Substitutions in a nanobody designed against ThiS

The target was ThiS from Gemmatimonadota, a small sulfur carrier protein of thiamine biosynthesis. The site covered several strands and their adjoining loops, with hydrophobic and charged side chains lying side by side. Every structure and binding outcome here was computed, not measured.

Target sequence: MGLGRSGGGGPEDPGGVTEAMKDETIDITVNGKQRAVPRDASLLELLQSLELDPRAVVVEHNRAIVRRPALGRVKVAAGDAVELVHFVGGG

Starting nanobody, numbered sequentially rather than by an antibody scheme: EVQLLESGGGEVQPGGSLRLSCAASGFTFSLSFMSWYRQAPGKQREWVSVISSGGSTHYAESVKGRFTISRDNAKNTLYLQMSSLRAEDTAVYYCARLPLIQDPNTKTSWGQGTLVTVKP

This is the structural model for those sequences.
């Protein structure tokens, strides 16, 4: 029976209530510092929240570089590590 | 102070190979993103390749499949293995350290360059 409940108290409190109460943010590490970001945030949304131009940044997510076209598709999870570096284009 | 010293440039025939090296000091190499750039005469400096601190690599489309960036953290050395060289690869090649966003020193650090000439 896979109906185990975490948290509790509500009369109709099926599993997942604790996740809903924590759903607003998750913690990740950005350049070695902890940062709260919205649940299900993409790497693109992270850059936008930091007011960074994706064309001027190299993004490493969990030790893999994520190319600019993929930034909107890659979601962060609690405990993820993101490194952001300045990128110098052609001039 | 950051120091980057490129070597390994020279003259080569089309289709030939060269391996460039960049000796690095003055920073924690193993934690840094490193990159190669090049500048042909009369042209803007252009990005060639990057390698992350974790070893992930990416390349400009013009060199993909022909150039391989690598690093040896024990020797604080960045490499560029170039093969299938073409006349359009003629340029001064620069090693660069890319700073983290929010680094107090936000300037990219550059070496002095090493010249690669691919004879027409």
């Amino acid at each position: 029976m896979g109906l185990g409940r975490s948290g509790g108290g509500g009369p109709e409190d099926p599993g997942g209530v604790t996740e809903a109460m924590k759903d607003e943010t998750i913690d990740i590490t950005v350049n070695g510092k902890q940062r709260a970001v919205p649940r299900d945030a993409s790497l693109l949304e992270l850059l936008q929240s930091l007011e960074l131009d994706p064309r001027a940044v190299v993004v490493e997510h969990n030790r893999a570089i994520v190319r600019r076209p993929a930034l909107g598709r890659v979601k962060v999870a609690a405990g993820d590590a993101v490194e952001l570096v300045h990128f110098v284009g052609g001039g | 102070e950051v120091q980057l010293l490129e070597s390994g440039g020279g003259e080569v025939q089309p289709g030939g190979s060269l391996r460039l090296s960049c000796a690095a000091s003055g920073f924690t190499f193993s934690l840094s993103f490193m990159s190669w750039y090049r500048q042909a005469p009369g042209k803007q400096r252009e990005w060639v390749s990057v390698i992350s601190s974790g070893g992930s690599t990416h390349y400009a489309e013009s060199v993909k499949g022909r150039f391989t960036i690598s690093r040896d953290n024990a020797k604080n050395t960045l490499y560029l293995q170039m093969s299938s060289l073409r006349a359009e690869d003629t340029a001064v090649y620069y090693c660069a350290r890319l700073p983290l966003i929010q680094d107090p020193n936000t300037k990219t650090s550059w070496g002095q360059g090493t010249l690669v000439t691919v004879k027409p």

At the start, the binder's Phe33 in CDR1 lay against target Val58, Glu60, Glu83 and Val85. CDR2 gathered around target Ile65, while CDR3 made backbone hydrogen bonds with target Leu84 and His86. Framework residues Trp47 and Tyr37 met target Phe87 and Val88, respectively. All substitutions below were in the binder.

In trial 1, predicted affinity after Gly54Ser and Leu100Met improved over the start. In CDR2, Gly54 had only grazed target Glu60 and Arg63, whereas serine hydrogen-bonded to the glutamate and rested against the arginine. In CDR3, the longer methionine kept leucine's contact with target Asn31 and also reached Val85. Either could have helped, and both were carried forward.

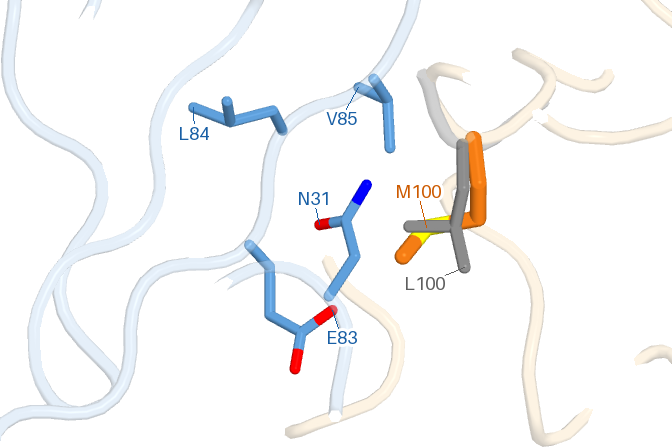
Leu100Met near target Asn31 and Val85, with the old side chain gray, the new one orange and target residues blue. The close-ups each come from a single predicted structure, whose polar contacts are dashed; some don't hold up in repeat predictions, and the text doesn't count them.

Trial 2, Ser54Gly with Thr108Asp, was predicted to come out far behind the best design so far, with no reliable bound structure. Glycine removed the hydroxyl that had bonded to target Glu60, and aspartate put a charge where CDR3's Thr108 had touched target Val88. The start had docked with Gly54, which cast suspicion on the aspartate without isolating it.

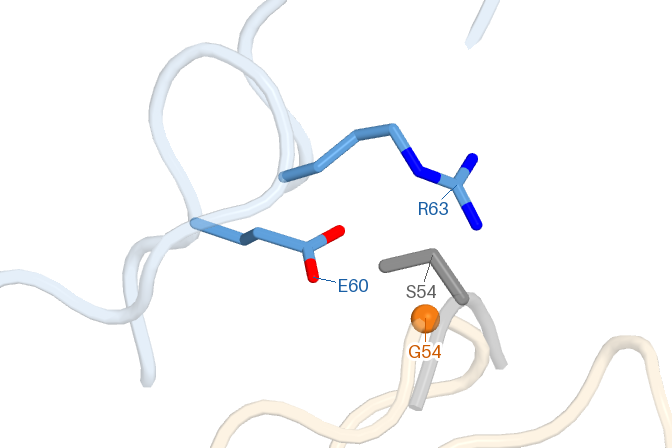
Ser54Gly beside target Glu60 and Arg63.

Once Thr108Pro was made in trial 3, the binder was expected to grip far more loosely and could not be placed with confidence. Threonine had leaned on target Val88. Proline restricts the backbone and lacks an amide hydrogen, so it may have distorted the end of CDR3.

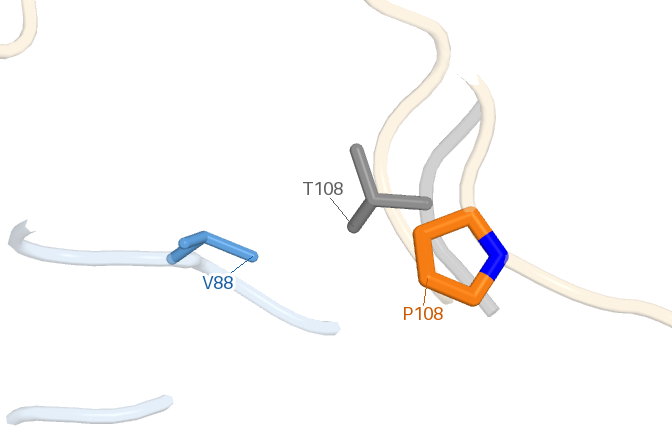
Thr108Pro overlaid on the earlier pose, near target Val88.

For Phe33Glu with Met100Leu in trial 4, the model expected binding to fall sharply and found no convincing complex. Leucine restored a residue that had touched target Asn31 but not Val85. Glutamate replaced a ring lying beside target Glu60 and Glu83, making charge repulsion a plausible contributor.

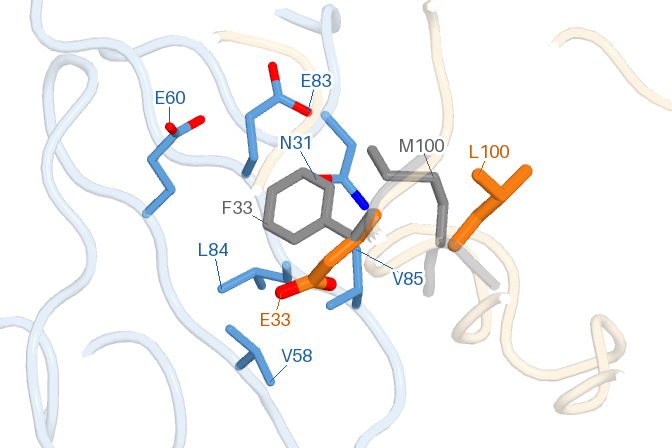
Phe33Glu and Met100Leu overlaid on the earlier pose, with target Asn31, Glu60, Glu83 and Val85.

Ser54Trp with Met100Trp, trial 5, was likely a large setback, as no dependable binding mode was predicted. Tryptophan removed the serine hydroxyl facing target Glu60 and replaced the flexible methionine beside target Asn31 and Val85. Either ring may have been too bulky.

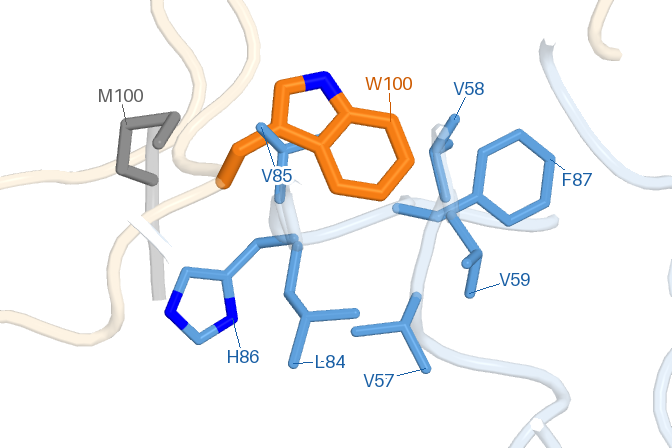
Met100Trp overlaid on the earlier pose, near target Val58, Val85 and His86.

In trial 6, predicted affinity after Phe33Trp and Thr106Ala was greatly reduced, and the binder's placement was uncertain. The first enlarged the ring over target Val58 and Val85, while the second trimmed a CDR3 residue that had only brushed target His86. Their effects could not be separated.

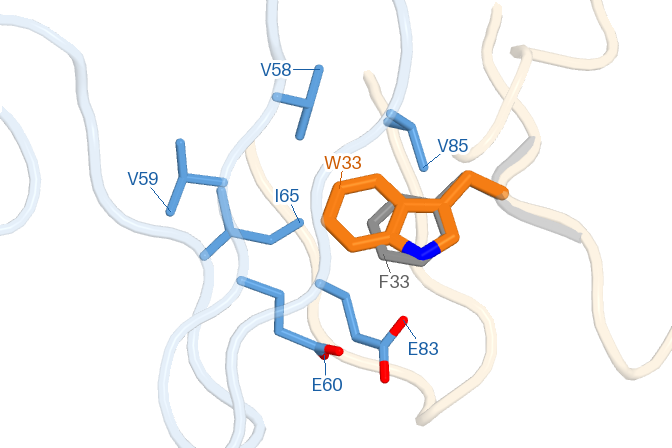
Phe33Trp overlaid on the earlier pose, among target Val58, Glu60, Glu83 and Val85.

Trial 7, Phe33Val with Gln102Tyr, was expected to finish far behind the best design so far and gave no trustworthy complex. Valine may have been too short to cover phenylalanine's patch, but the pair also put a large ring in CDR3, where glutamine had scarcely reached target His86.

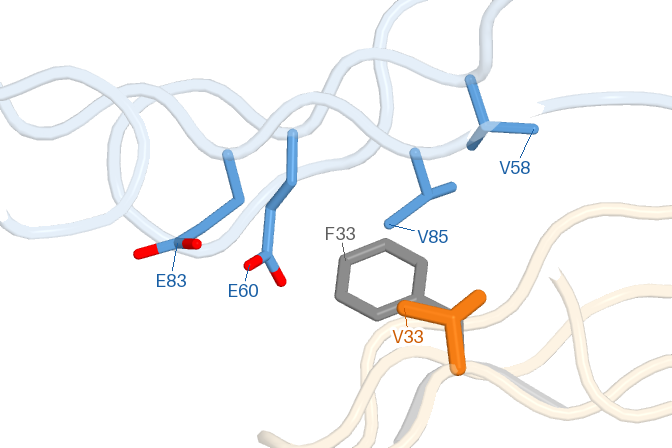
Phe33Val overlaid on the earlier pose, facing target Val58, Glu60, Glu83 and Val85.

With Leu98Ile and Thr108Asp in trial 8, the predicted grip became far looser, and no clear docking emerged. Isoleucine moved the branch point of a CDR3 side chain that had rested on target Val85. Aspartate in place of the threonine by target Val88 had now appeared in two poor variants, though never alone.

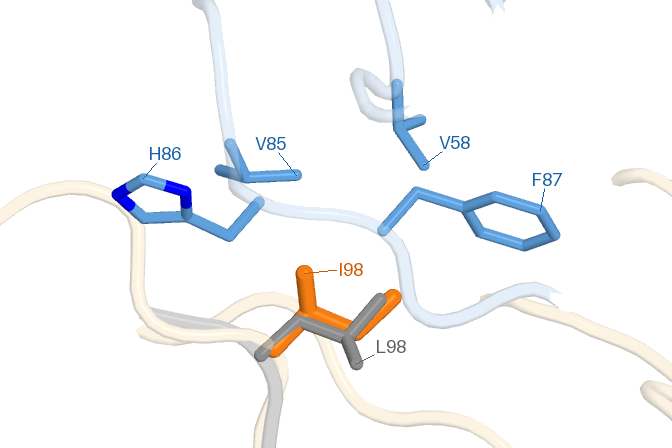
Leu98Ile overlaid on the earlier pose, near target Val58 and Val85.

For His58Ile in trial 9, the model expected binding to rise substantially. Both side chains at this CDR2 position lay against target Ile65 and Arg67, so isoleucine probably suited Ile65 and the arginine's hydrocarbon stem better. Binder Lys64 also no longer sat near target Arg67, perhaps easing repulsion, while binder Thr108 drew back from target Val88. Ile58 was kept.

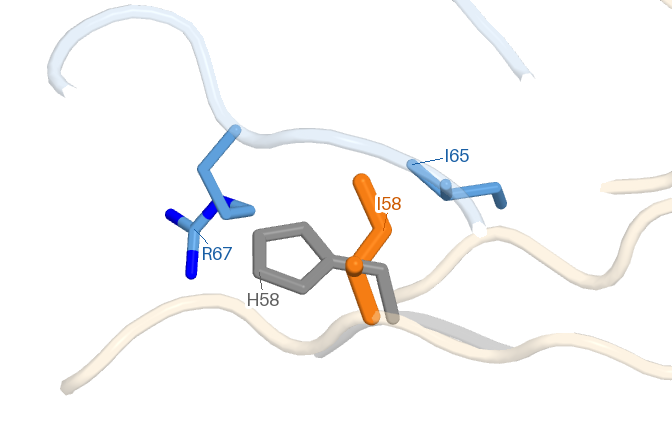
His58Ile beside target Ile65 and Arg67.

Ser54Asp with Thr106Leu, trial 10, was likely a major setback, with no credible complex predicted. Aspartate swapped a hydrogen bond donor for a negative charge beside target Glu60, which could repel it. The larger leucine, where threonine had skimmed target His86, may also have mattered.

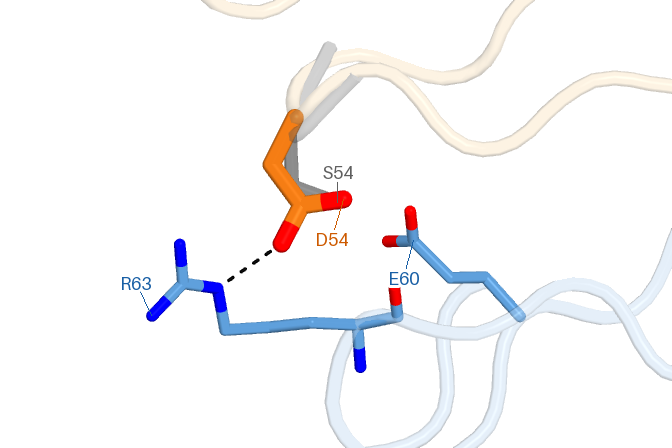
Ser54Asp beside target Glu60 and Arg63.

In trial 11, computed affinity after Phe33Tyr and Met100Ile dropped steeply. Tyrosine gained a hydrogen bond to target Glu60 but lost contact with Glu83. Isoleucine touched target Asn31, just as methionine did by then. Elsewhere, packing against target Ala64 and Val57 was lost, and binder Lys64 returned toward target Arg67. These shifts may have outweighed the new bond and a restored contact with target Val88.

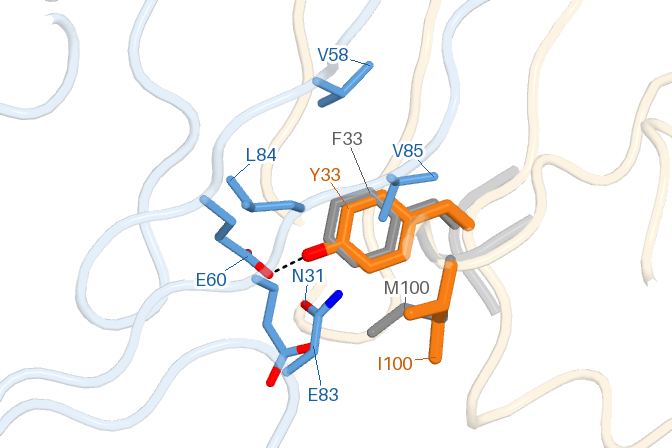
Phe33Tyr and Met100Ile with target Asn31, Glu60, Glu83 and Val85.

Trial 12, Ser52Lys, was predicted to land far behind the best design so far, without a settled bound structure. This CDR2 serine had hydrogen-bonded to target Glu60 and tucked against Ile65. Lysine offered a complementary charge but probably lacked room.

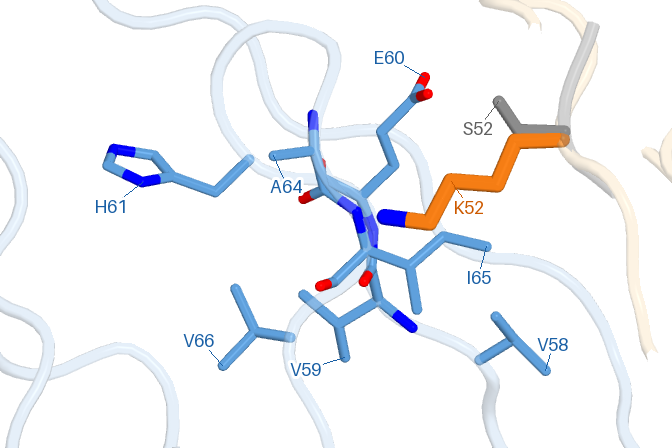
Ser52Lys overlaid on the earlier pose, near target Glu60 and Ile65.

Once Ser56Gly and Leu98Phe were made in trial 13, the binder was expected to hold on far more weakly. Ser56 in CDR2 had touched target Ala64 and Ile65 and bonded to the latter's backbone, whereas glycine made only glancing contact. Phenylalanine reached beyond target Val85 to Val58, His86 and Phe87. That broader contact either failed to compensate or was itself a poor fit.

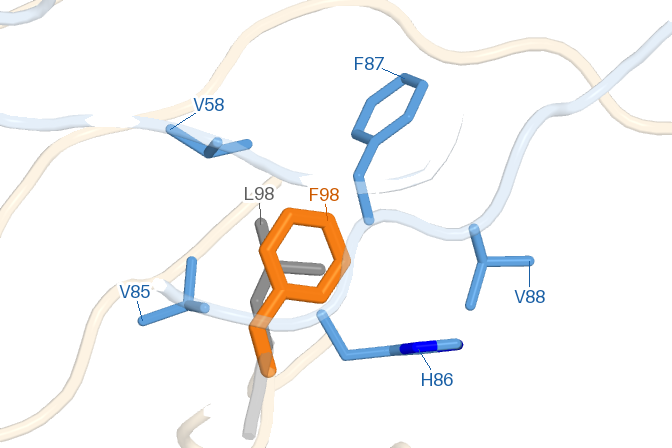
Leu98Phe among target Val58, Val85, His86 and Phe87.

For Pro99Asp with Met100Val in trial 14, the model expected binding to fall. In CDR3, aspartate preserved proline's packing and backbone hydrogen bond with target His86, and valine still touched target Asn31. The contacts did not explain the decline.

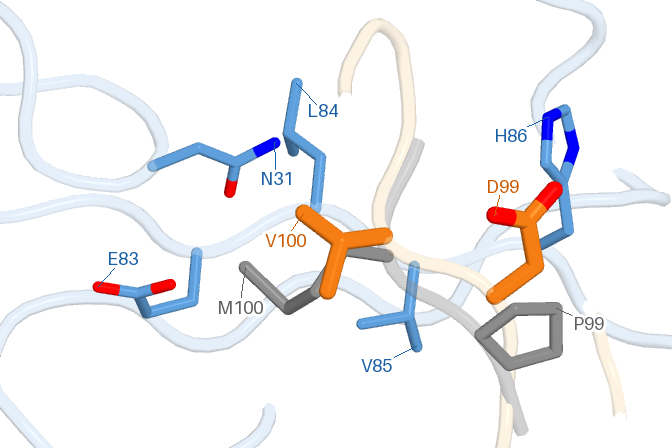
Pro99Asp and Met100Val near target Asn31, Val85 and His86.

Leu31Asn with Ile101Trp, trial 15, was a predicted improvement. Binder position 31 in CDR1 had no consistent target contact before or after. In CDR3, tryptophan retained the backbone-mediated bonds to target Asn31 and Leu84 and the packing against Leu52 and Leu84, but traded target Val57, Val85 and His86 for Val30 and the helical Leu50. The larger ring plausibly filled this hydrophobic patch better, though the pair was never separated. Both were carried forward.

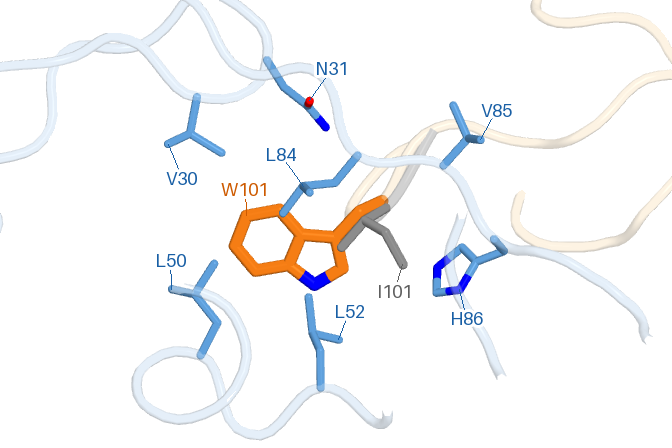
Ile101Trp among target Val30, Leu50, Leu52 and Leu84.

In trial 16, predicted affinity after Phe33Trp alone was reduced. Tryptophan kept phenylalanine's partners, reached target Ile65 and hydrogen-bonded to Glu83. CDR2 gained hydrogen bonds too, but binder Ser52 lost its packing against target Ile65, and binder Ser56 lost its hold on target Ala64 and the Ile65 backbone. The bigger ring appeared to displace CDR2.

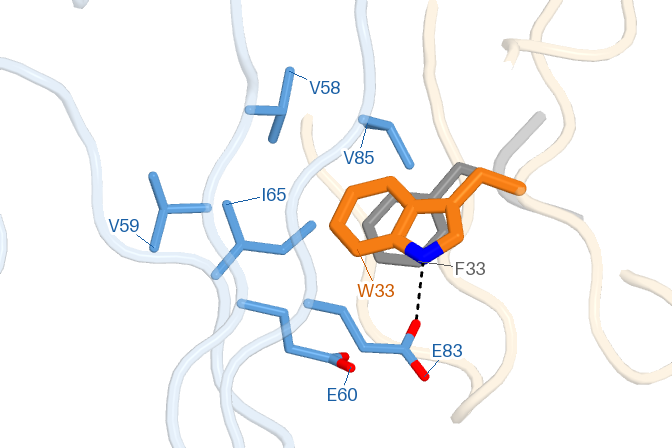
Phe33Trp with target Val58, Glu60, Ile65 and Glu83.

Trial 17, Pro99Glu, was predicted to come out about level with the best design so far, and was not kept. Packing and the backbone bond with target His86 survived, suggesting that neither required proline. Binder Val50 gained contact with target Phe87, while binder Met100 left target Asn31.

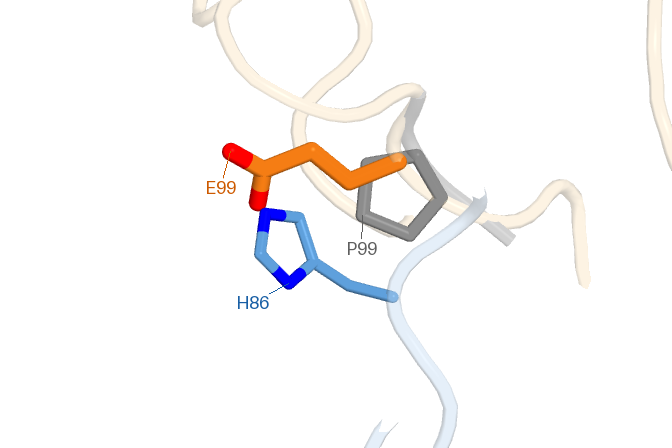
Pro99Glu beside target His86.

With Phe33Ile and Thr108Pro in trial 18, the modelled grip was far looser, and no reliable complex formed. Isoleucine removed the flat ring over target Val58 and Val85. Thr108 hardly reached target Val88 by now, but proline there had already fared badly alone, so isoleucine's share was unclear.

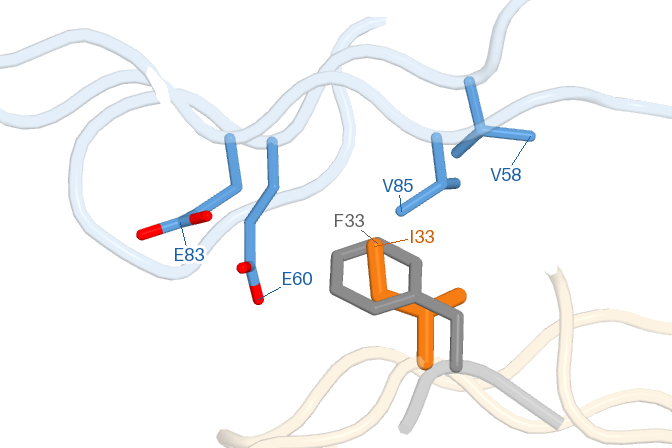
Phe33Ile facing target Val58, Glu60, Glu83 and Val85.

The best design overall came from trial 15 and carried Leu31Asn, Gly54Ser, His58Ile, Leu100Met and Ile101Trp. It was predicted to bind far better than the start, with a confidently modelled interface.

Final sequence: EVQLLESGGGEVQPGGSLRLSCAASGFTFSNSFMSWYRQAPGKQREWVSVISSSGSTIYAESVKGRFTISRDNAKNTLYLQMSSLRAEDTAVYYCARLPMWQDPNTKTSWGQGTLVTVKP

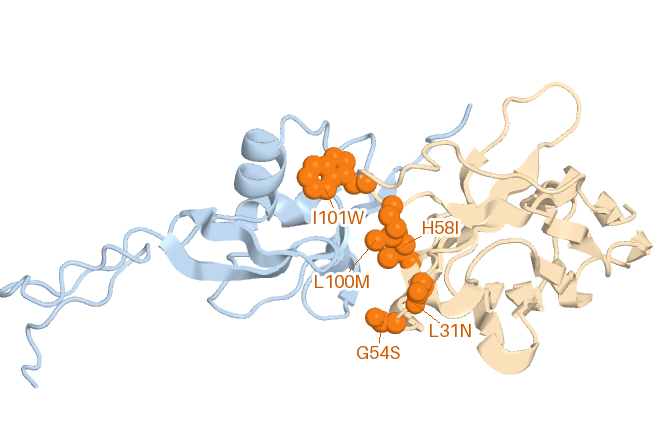
The final complex, with the target pale blue, the binder pale orange and side chains that differ from the start as orange spheres.

Against this target, the predictions favored hydrophobic packing supported by small hydrogen bond donors. The clearest single preference was binder Ile58 against target Ile65 and Arg67. Binder Phe33 was best left covering target Val58 and Val85, with binder serines 52 and 54 bonding to target Glu60 and serine 56 to the target's Ile65 backbone. In CDR3, the favored combination was Leu98 and Met100 against target Val85, Trp101 in the patch around target Leu50, and backbone bonds from positions 99 and 101. Framework Tyr37 and Trp47 completed the interface but were never varied.

The predictions argued against lysine at binder position 52, tryptophan at 33 and proline at 108. Paired substitutions also cautioned, less directly, against acidic residues at binder positions 33, 54 and 108, and against giving up existing CDR2 contacts for new ones elsewhere.